# Substitutions in a minibinder against an Akkermansia thioredoxin domain-containing protein

Target, a thioredoxin domain-containing protein from Akkermansia: MKQGLFILVSGLLMAGLTGCDDSSERRARYAEKKPAPRPLERTFDPPKKVLPPAEPKKKAPVWMDYKGEDMRQLTELSGRKVLIVFYAPWSRPATDYVQAVKSYAAAQDGKAFAVLIDADAYPDVARKYGLEAVPLTVLYLEGMKLKEMVGGVSAPRLNELIEQTIRVQ

Starting binder: SPAEELIREVLREKGYEDDPEAFEALWALYEYLRAQTDDPAEVERRFLLAARGIGREWVEEILRRRAA

Predicted complex (target, then binder):
């Protein structure tokens, strides 16, 4: 019995539930079963390092390794899409996805910025985001959290998902 | 086995419980993680965190790549 859990799963669970699984959850099947069939996404082969034709001399970075900065300062970057990406270095699917995120950001002409967070190095931040899986991508625009995407995808698919999310704002 | 139980728990959460190919994909992930650390509790923690981050399309792609 699969019913429209698509619409209520993401928006409702996040907003209408006050964040709890009501009845005794805990991960009760988290509950019970997939209330949330998660976004089905995954990483692919990372691009082999591509030799750039010329070296950039002055560049604004489009991603950073998180080192404990204040999350508000990072997520409120004006005029840019901000991706908070949790990963773990021991998870190859997650590190493959991190490469896809870097590729996505590099293709956005400065309009996107990715913050890459090693979840084992910063467990307090991971806990505040309720991290239960890596990779996790949290999309911000103008300081507003627009979507949480569990799992990895290719850079083109990531672009599609982000554009769809922004379009319905 | 403990590994099989973890894999089946995740498969159940994802709705793939009766899918032997999804089982094989998660088994491969488990073996990969087990090769990286000596602590069984850490293997379990890492497996659950990584396996819950694998979406349905990722499982299907792994299976397609194995078929090649």
């Amino acid at each position: 019995m699969k019913q429209g859990l698509f619409i209520l799963v993401s928006g409702l669970l996040m907003a209408g539930l006050t964040g709890c699984d009501d009845s005794s959850e805990r991960r009760a099947r988290y509950a019970e079963k997939k209330p949330a069939p998660r976004p089905l996404e995954r990483t692919f082969d990372p691009p082999k390092k591509v030799l750039p034709p010329a070296e950039p001399k002055k560049k604004a970075p489009v991603w950073m390794d998180y080192k404990g900065e204040d999350m508000r300062q990072l997520t409120e970057l004006s005029g840019r899409k901000v991706l908070i990406v949790f990963y773990a270095p021991w998870s190859r699917p997650a590190t493959d996805y991190v490469q896809a995120v870097k590729s996505y950001a590099a293709a956005q002409d400065g309009k996107a910025f990715a913050v890459l967070i090693d979840a084992d190095a910063y467990p307090d931040v991971a806990r505040k985001y309720g991290l239960e899986a890596v990779p996790l991508t949290v999309l911000y625009l103008e300081g507003m959290k627009l979507k949480e995407m569990v799992g990895g995808v290719s850079a083109p698919r990531l672009n599609e998902l982000i554009e769809q999310t922004i379009r319905v704002q | 086995s403990p590994a099989e139980e973890l894999i089946r728990e995740v498969l159940r959460e994802k709705g793939y419980e009766d899918d032997p190919e999804a089982f094989e994909a998660l088994w491969a992930l488990y073996e990969y993680l087990r090769a990286q650390t000596d602590d069984p509790a850490e293997v379990e923690r890492r497996f659950l965190l990584a396996a819950r981050g694998i979406g349905r399309e990722w499982v299907e792609e792994i299976l397609r790549r194995r078929a090649a």

All structures here are computed, so every effect on binding is a prediction rather than a measurement.

## Variant 1

Could changing the binder's glutamine 36 to methionine and alanine 50 to phenylalanine strengthen binding?

No, predicted binding falls sharply, and the starting binder remains the working design. Gln36 grazes the target's Trp90, while Ala50, on helix 3, lightly touches the target's Trp90, Ser91 and Val134. The variant cannot be placed reliably. A phenyl ring may crowd this spot, though either substitution could be responsible.

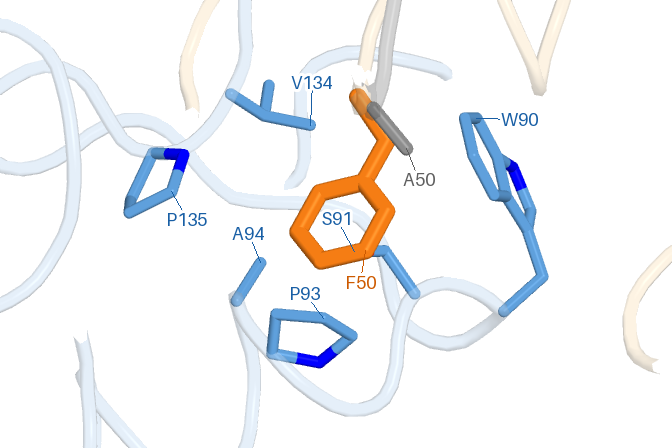
Alanine 50 to phenylalanine on the earlier pose, with the old side chain gray, the new one orange and target residues, including Trp90, Ser91 and Val134, blue. Here and below, any dashes link polar atoms that lie close in one sampled model; some don't hold up in repeat predictions, and the text doesn't count them.

## Variant 2

Which binds more strongly, the working design or a variant changing arginine 45 to valine and arginine 46 to phenylalanine?

The working design is predicted to be far stronger and stays. On helix 3, Arg45 forms a salt bridge with the target's Asp120, and Arg46 rests against the target's Trp90. Valine cannot pair with a charge, which may partly explain why no dependable pose emerges.

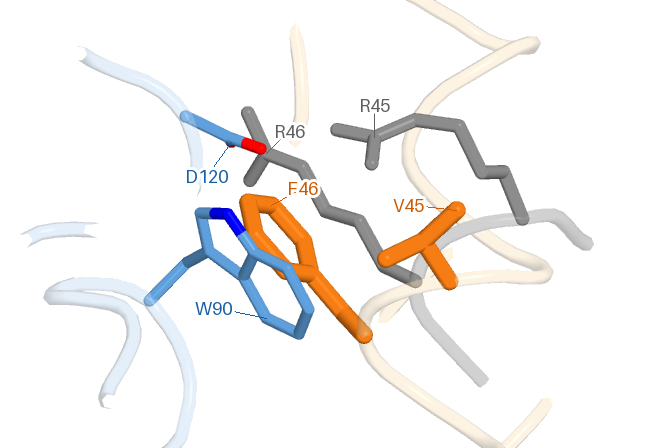
Arginine 45 to valine and arginine 46 to phenylalanine on the earlier pose, with target Trp90 and Asp120.

## Variant 3

Is changing the binder's tyrosine 32 to aspartate and arginine 46 to glycine a gain or a loss?

It is a large predicted loss, so neither is kept. Tyr32, on helix 2, brushes the target's Trp90, and Arg46 lies against that ring. The variant's placement is uncertain, perhaps because glycine removes a packing side chain and can loosen a helix.

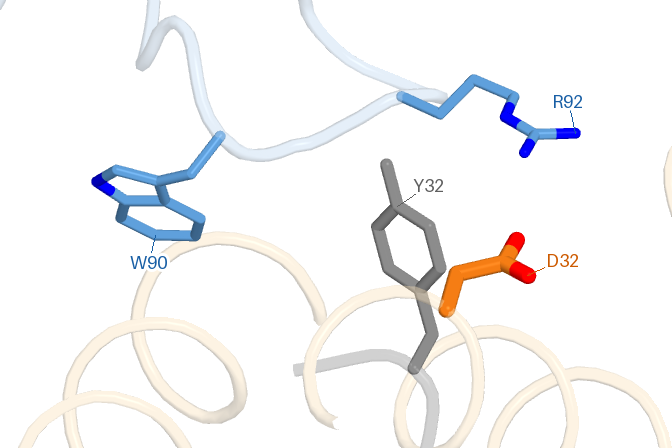
Tyrosine 32 to aspartate, with target Trp90 and Arg92.

## Variant 4

What is the verdict on changing the binder's arginine 12 to tyrosine and leucine 49 to tryptophan?

Unfavorable: modeled binding is much weaker, and the pair is dropped. Arg12 has no lasting target contact, but Leu49 nestles among the target's Trp90, Glu132, Ala133 and Val134, forming a backbone-to-backbone hydrogen bond with the last. No convincing pose remains, plausibly because tryptophan is too bulky to let the backbones meet.

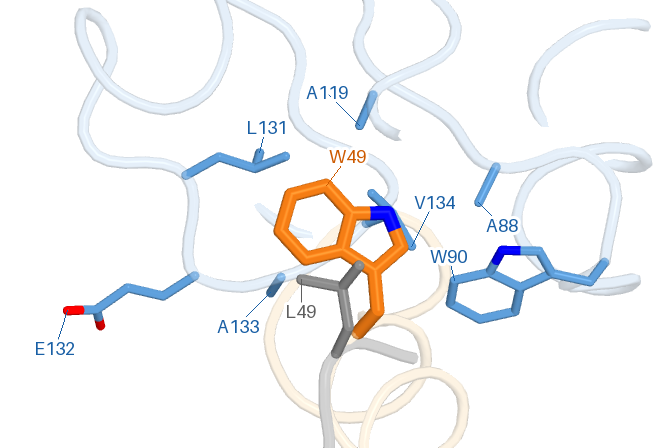
Leucine 49 to tryptophan on the earlier pose, with target residues including Trp90, Ala133 and Val134.

## Variant 5

Could changing the binder's alanine 25 to glycine and alanine 50 to glycine boost binding?

Yes, predicted binding improves, and this becomes the working design. Position 25 makes no steady target contact before or after. Gly50 still skims the target's Trp90 and Val134 but no longer its Ser91, and the pose shifts. Losing a methyl group may let helix 3 settle more comfortably, although neither substitution is tested alone.

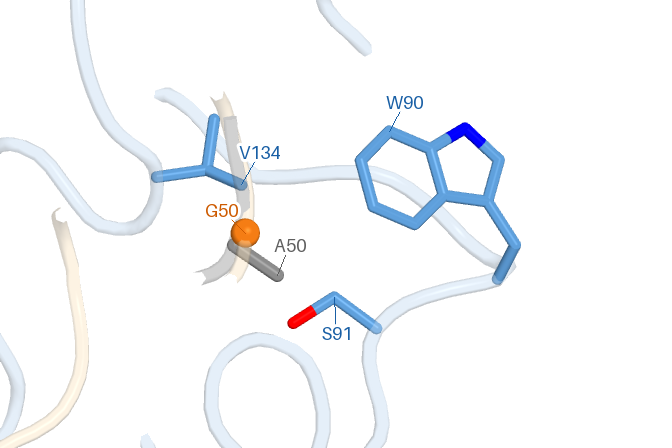
Alanine 50 to glycine, with target Trp90, Ser91 and Val134.

## Variant 6

How does changing the binder's tryptophan 27 to arginine and leucine 33 to histidine rank against the working design?

The working design is expected to bind far more strongly and is retained. On helix 2, Trp27 has no regular target contact, while Leu33 presses against the target's Trp90. The variant finds no reliable pose. Polar histidine may suit that ring poorly, or losing Trp27 may disturb the binder's fold.

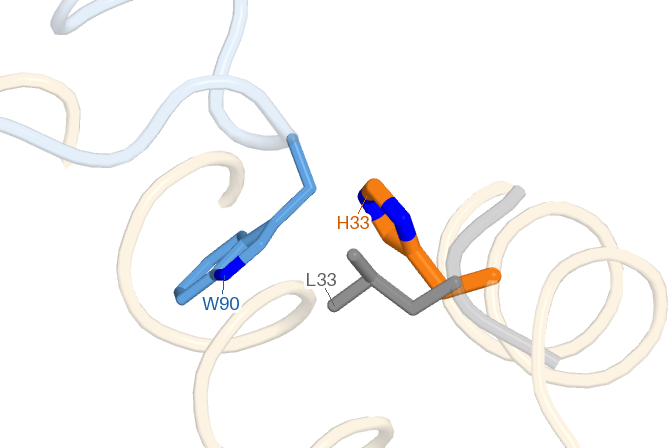
Leucine 33 to histidine on the earlier pose, with target Trp90.

## Variant 7

Does the binder gain or lose from changing leucine 33 to histidine and tryptophan 58 to aspartate?

It loses heavily in the prediction, and both are discarded. Leu33 meets the target's Trp90, and Trp58, on helix 4, covers the target's Pro93. Making both hydrophobic contacts polar at once could explain why the variant cannot be positioned with confidence.

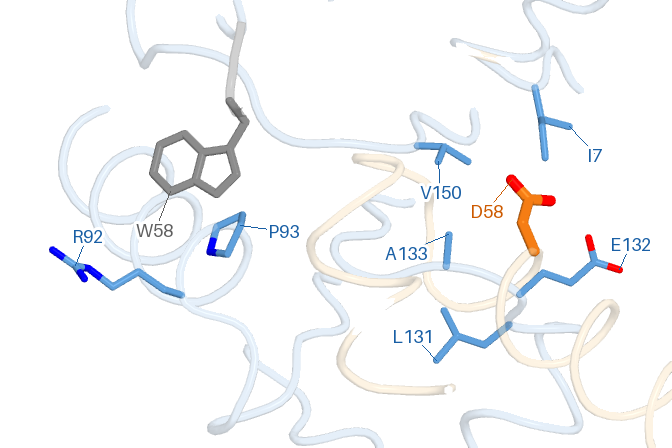
Tryptophan 58 to aspartate on the earlier pose, with target residues including Arg92 and Pro93.

## Variant 8

What is the verdict on changing the binder's proline 2 to methionine and tryptophan 58 to aspartate?

Unfavorable: computed binding is far weaker, so the working design stands. Pro2 makes no persistent target contact, which leaves the removal of Trp58 from the target's Pro93 as the more obvious suspect. With no trustworthy pose and two substitutions, the cause stays open.

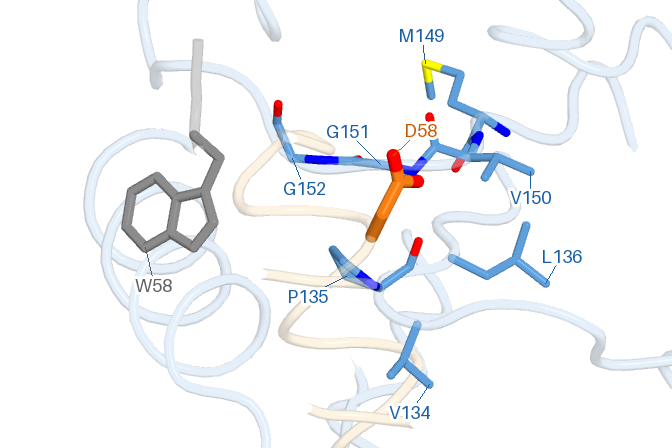
Tryptophan 58 to aspartate on the earlier pose, with target residues including Val134, Pro135 and Val150.

## Variant 9

Could changing the binder's tryptophan 58 to aspartate and arginine 66 to alanine strengthen binding?

Yes, modeled binding is stronger, and both carry forward. The binder adopts a different pose in which Asp58 lacks the old contact with the target's Pro93, while position 66 has no steady partner either way. These contacts do not explain the gain. Because Asp58 also appears in two much poorer variants, its effect seems to depend on the accompanying substitution.

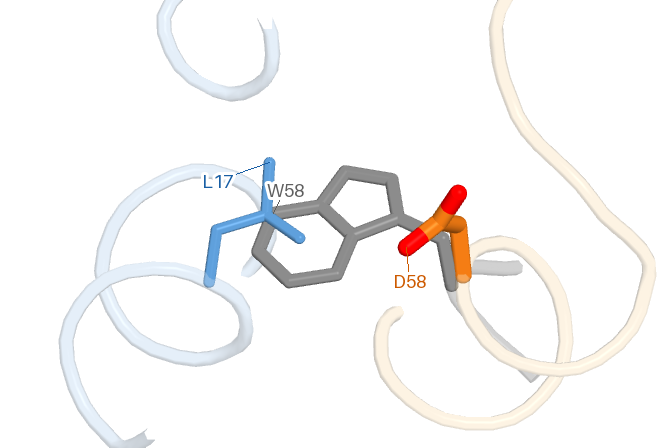
Tryptophan 58 to aspartate, with the earlier binder laid onto the variant's pose and target Leu17 drawn.

## Variant 10

Which binds more strongly, the working design or a variant changing leucine 33 to serine and arginine 65 to methionine?

The working design wins by a wide predicted margin and stays. Arg65 has no stable target contact at this stage, whereas Leu33 still leans on the target's Trp90. The variant has no clear pose, possibly because serine is too small and polar to replace leucine.

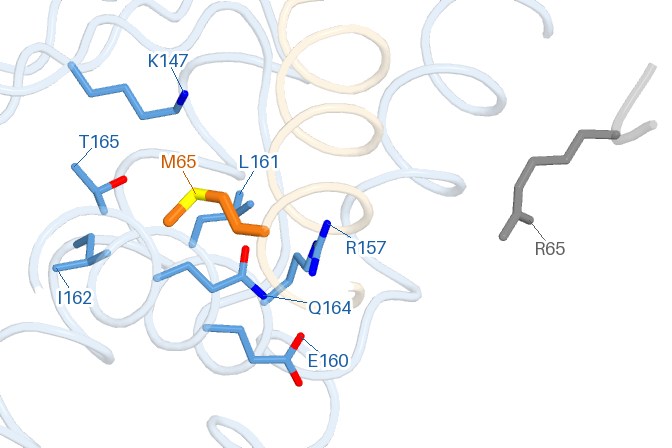
Arginine 65 to methionine on the earlier pose, with target residues including Arg157, Glu160 and Leu161.

## Variant 11

Is changing the binder's glutamate 31 to glutamine and tyrosine 32 to valine a gain or a loss?

It is a steep computed loss, and neither is adopted. Glu31 holds no steady target contact and Tyr32 only grazes the target's Trp90, so contacts say little about why the pose becomes uncertain. Valine, branched close to the backbone, may destabilize helix 2.

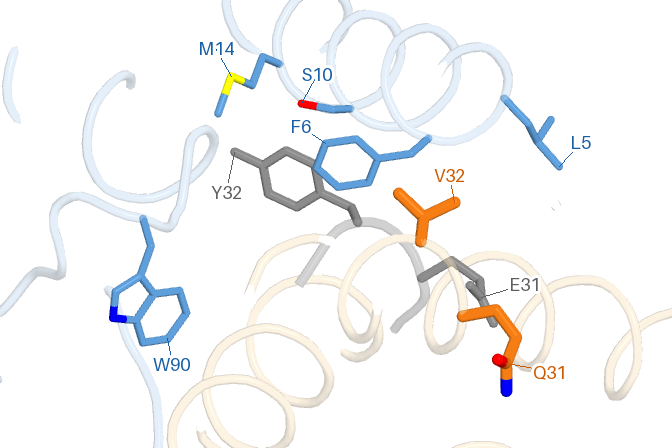
Glutamate 31 to glutamine and tyrosine 32 to valine on the earlier pose, with target residues including Phe6 and Trp90.

## Variant 12

What is the verdict on changing the binder's glutamate 9 to glutamine and tyrosine 32 to glutamate?

Favorable: predicted binding is stronger, and both join the working design. Position 9 has no consistent target contact in either form. Glu32 gives up tyrosine's light touch on the target's Trp90, and the pose shifts, so that touch appears dispensable. Glutamate suits helices better than the aspartate and valine tried here, but the source of the gain is unclear.

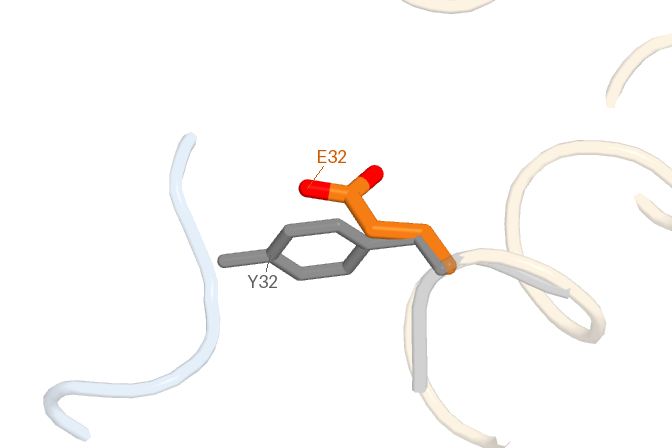
Tyrosine 32 to glutamate, with the earlier binder laid onto the variant's pose and no target residue near enough to draw.

## Variant 13

Could changing the binder's tyrosine 16 to leucine and isoleucine 54 to alanine boost binding?

No, predicted binding stays about level, and the working design is unchanged. Both positions lie in loops, and 16 engages the target in neither version. Ile54 sits against the target's Pro93, a contact alanine loses. As the pose shifts, Leu49 also stops packing against the target's Val134, suggesting that neither contact is essential.

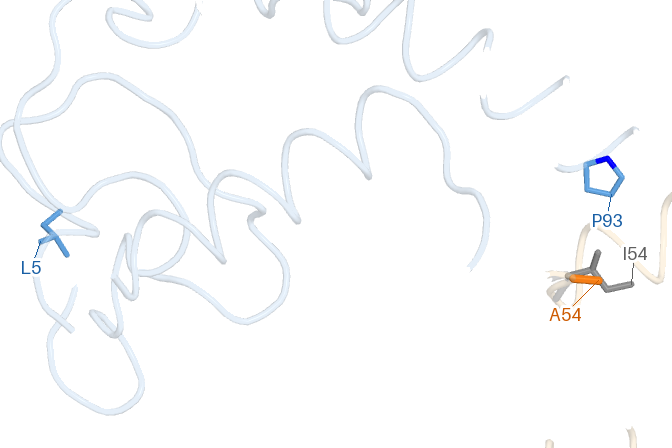
Isoleucine 54 to alanine, with target Leu5 and Pro93.

## Variant 14

How does changing the binder's leucine 33 to valine and arginine 46 to glycine rank against the working design?

The working design is modeled as much stronger and is kept. Both original side chains lie against the target's Trp90. Shortening one and removing the other probably leaves that ring poorly covered, and no credible pose is found.

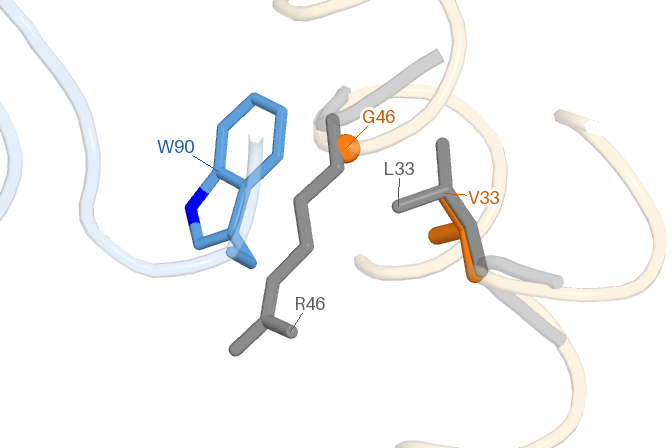
Leucine 33 to valine and arginine 46 to glycine on the earlier pose, with target Trp90.

## Variant 15

Does the binder gain or lose from changing lysine 14 to isoleucine and arginine 46 to methionine?

It loses greatly in predicted binding, and the pair is set aside. Position 14 has no steady target contact either way, and in a shifted pose Met46 packs against the target's Trp90 as arginine does. Packing alone therefore does not explain the loss. Arginine's flat, charged tip may matter, or Ile14 may disturb the binder.

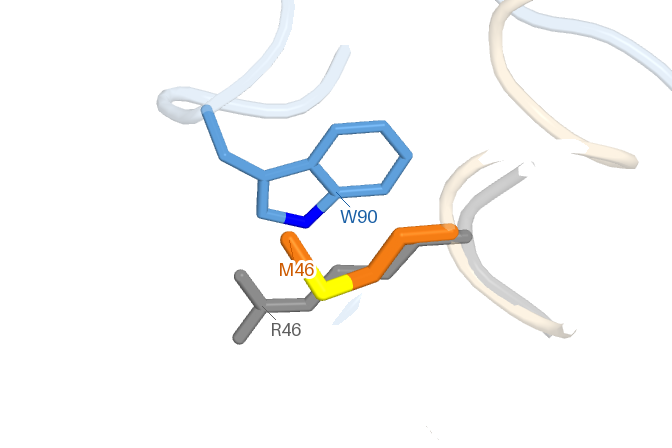
Arginine 46 to methionine, with target Trp90.

## Variant 16

What is the verdict on changing the binder's leucine 49 to glutamine and aspartate 58 to isoleucine?

Unfavorable: expected binding is far weaker, and the working design holds. Leu49 fits against the target's Trp90 and its loop from Leu131 to Val134, while Asp58 by now rests on the target's Pro93. The variant lacks a dependable pose, plausibly because polar glutamine is costly to bury in leucine's place, though Ile58 may contribute.

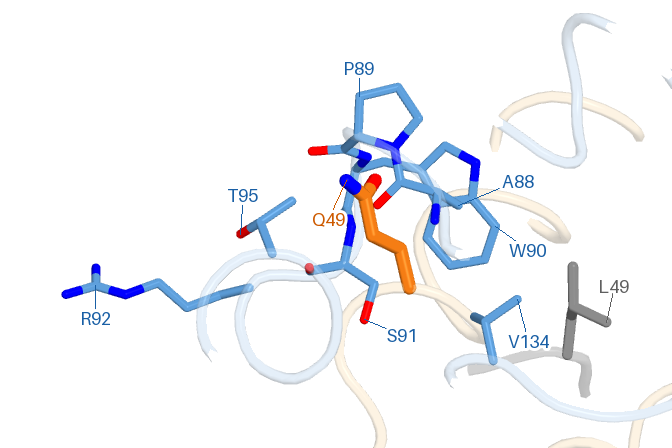
Leucine 49 to glutamine on the earlier pose, with target residues including Trp90 and Val134.

## What this target wants from a binder

The best design is variant 12: SPAEELIRQVLREKGYEDDPEAFEGLWALYEELRAQTDDPAEVERRFLLGARGIGREDVEEILRRAAA

It carries Gln9, Gly25, Glu32, Gly50, Asp58 and Ala66. It is predicted to bind far better than the start, with a confidently modeled interface.

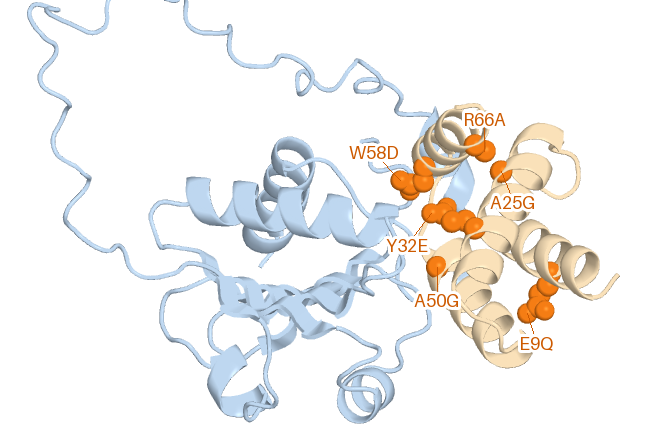
The final complex, with the target pale blue, the binder pale orange and side chains that differ from the start as orange spheres.

The predictions favor a binder that surrounds the target's Trp90 with leucine at 33, arginine at 46 and leucine at 49. Leu49 also lies along the target's Leu131 to Val134 loop and makes the backbone hydrogen bond, while Arg45 supplies a positive charge for the target's Asp120. At the edges, Arg52 meets the target's Ala133, and Ile54 and Asp58 meet its Pro93, where a large hydrophobic side chain seems optional. Like charges persist, with Glu42 near the target's Asp120 and Arg65 against its Arg92, and their cost is unknown.

The predictions also favor a tiny residue at binder position 50 and accept glutamate at 32. They disfavor variants with smaller or polar residues at 33, bulky or polar residues at 49, a large ring at 50, or replacements for Arg45 and Arg46. Since all substitutions come in pairs, each preference for a single position remains an inference.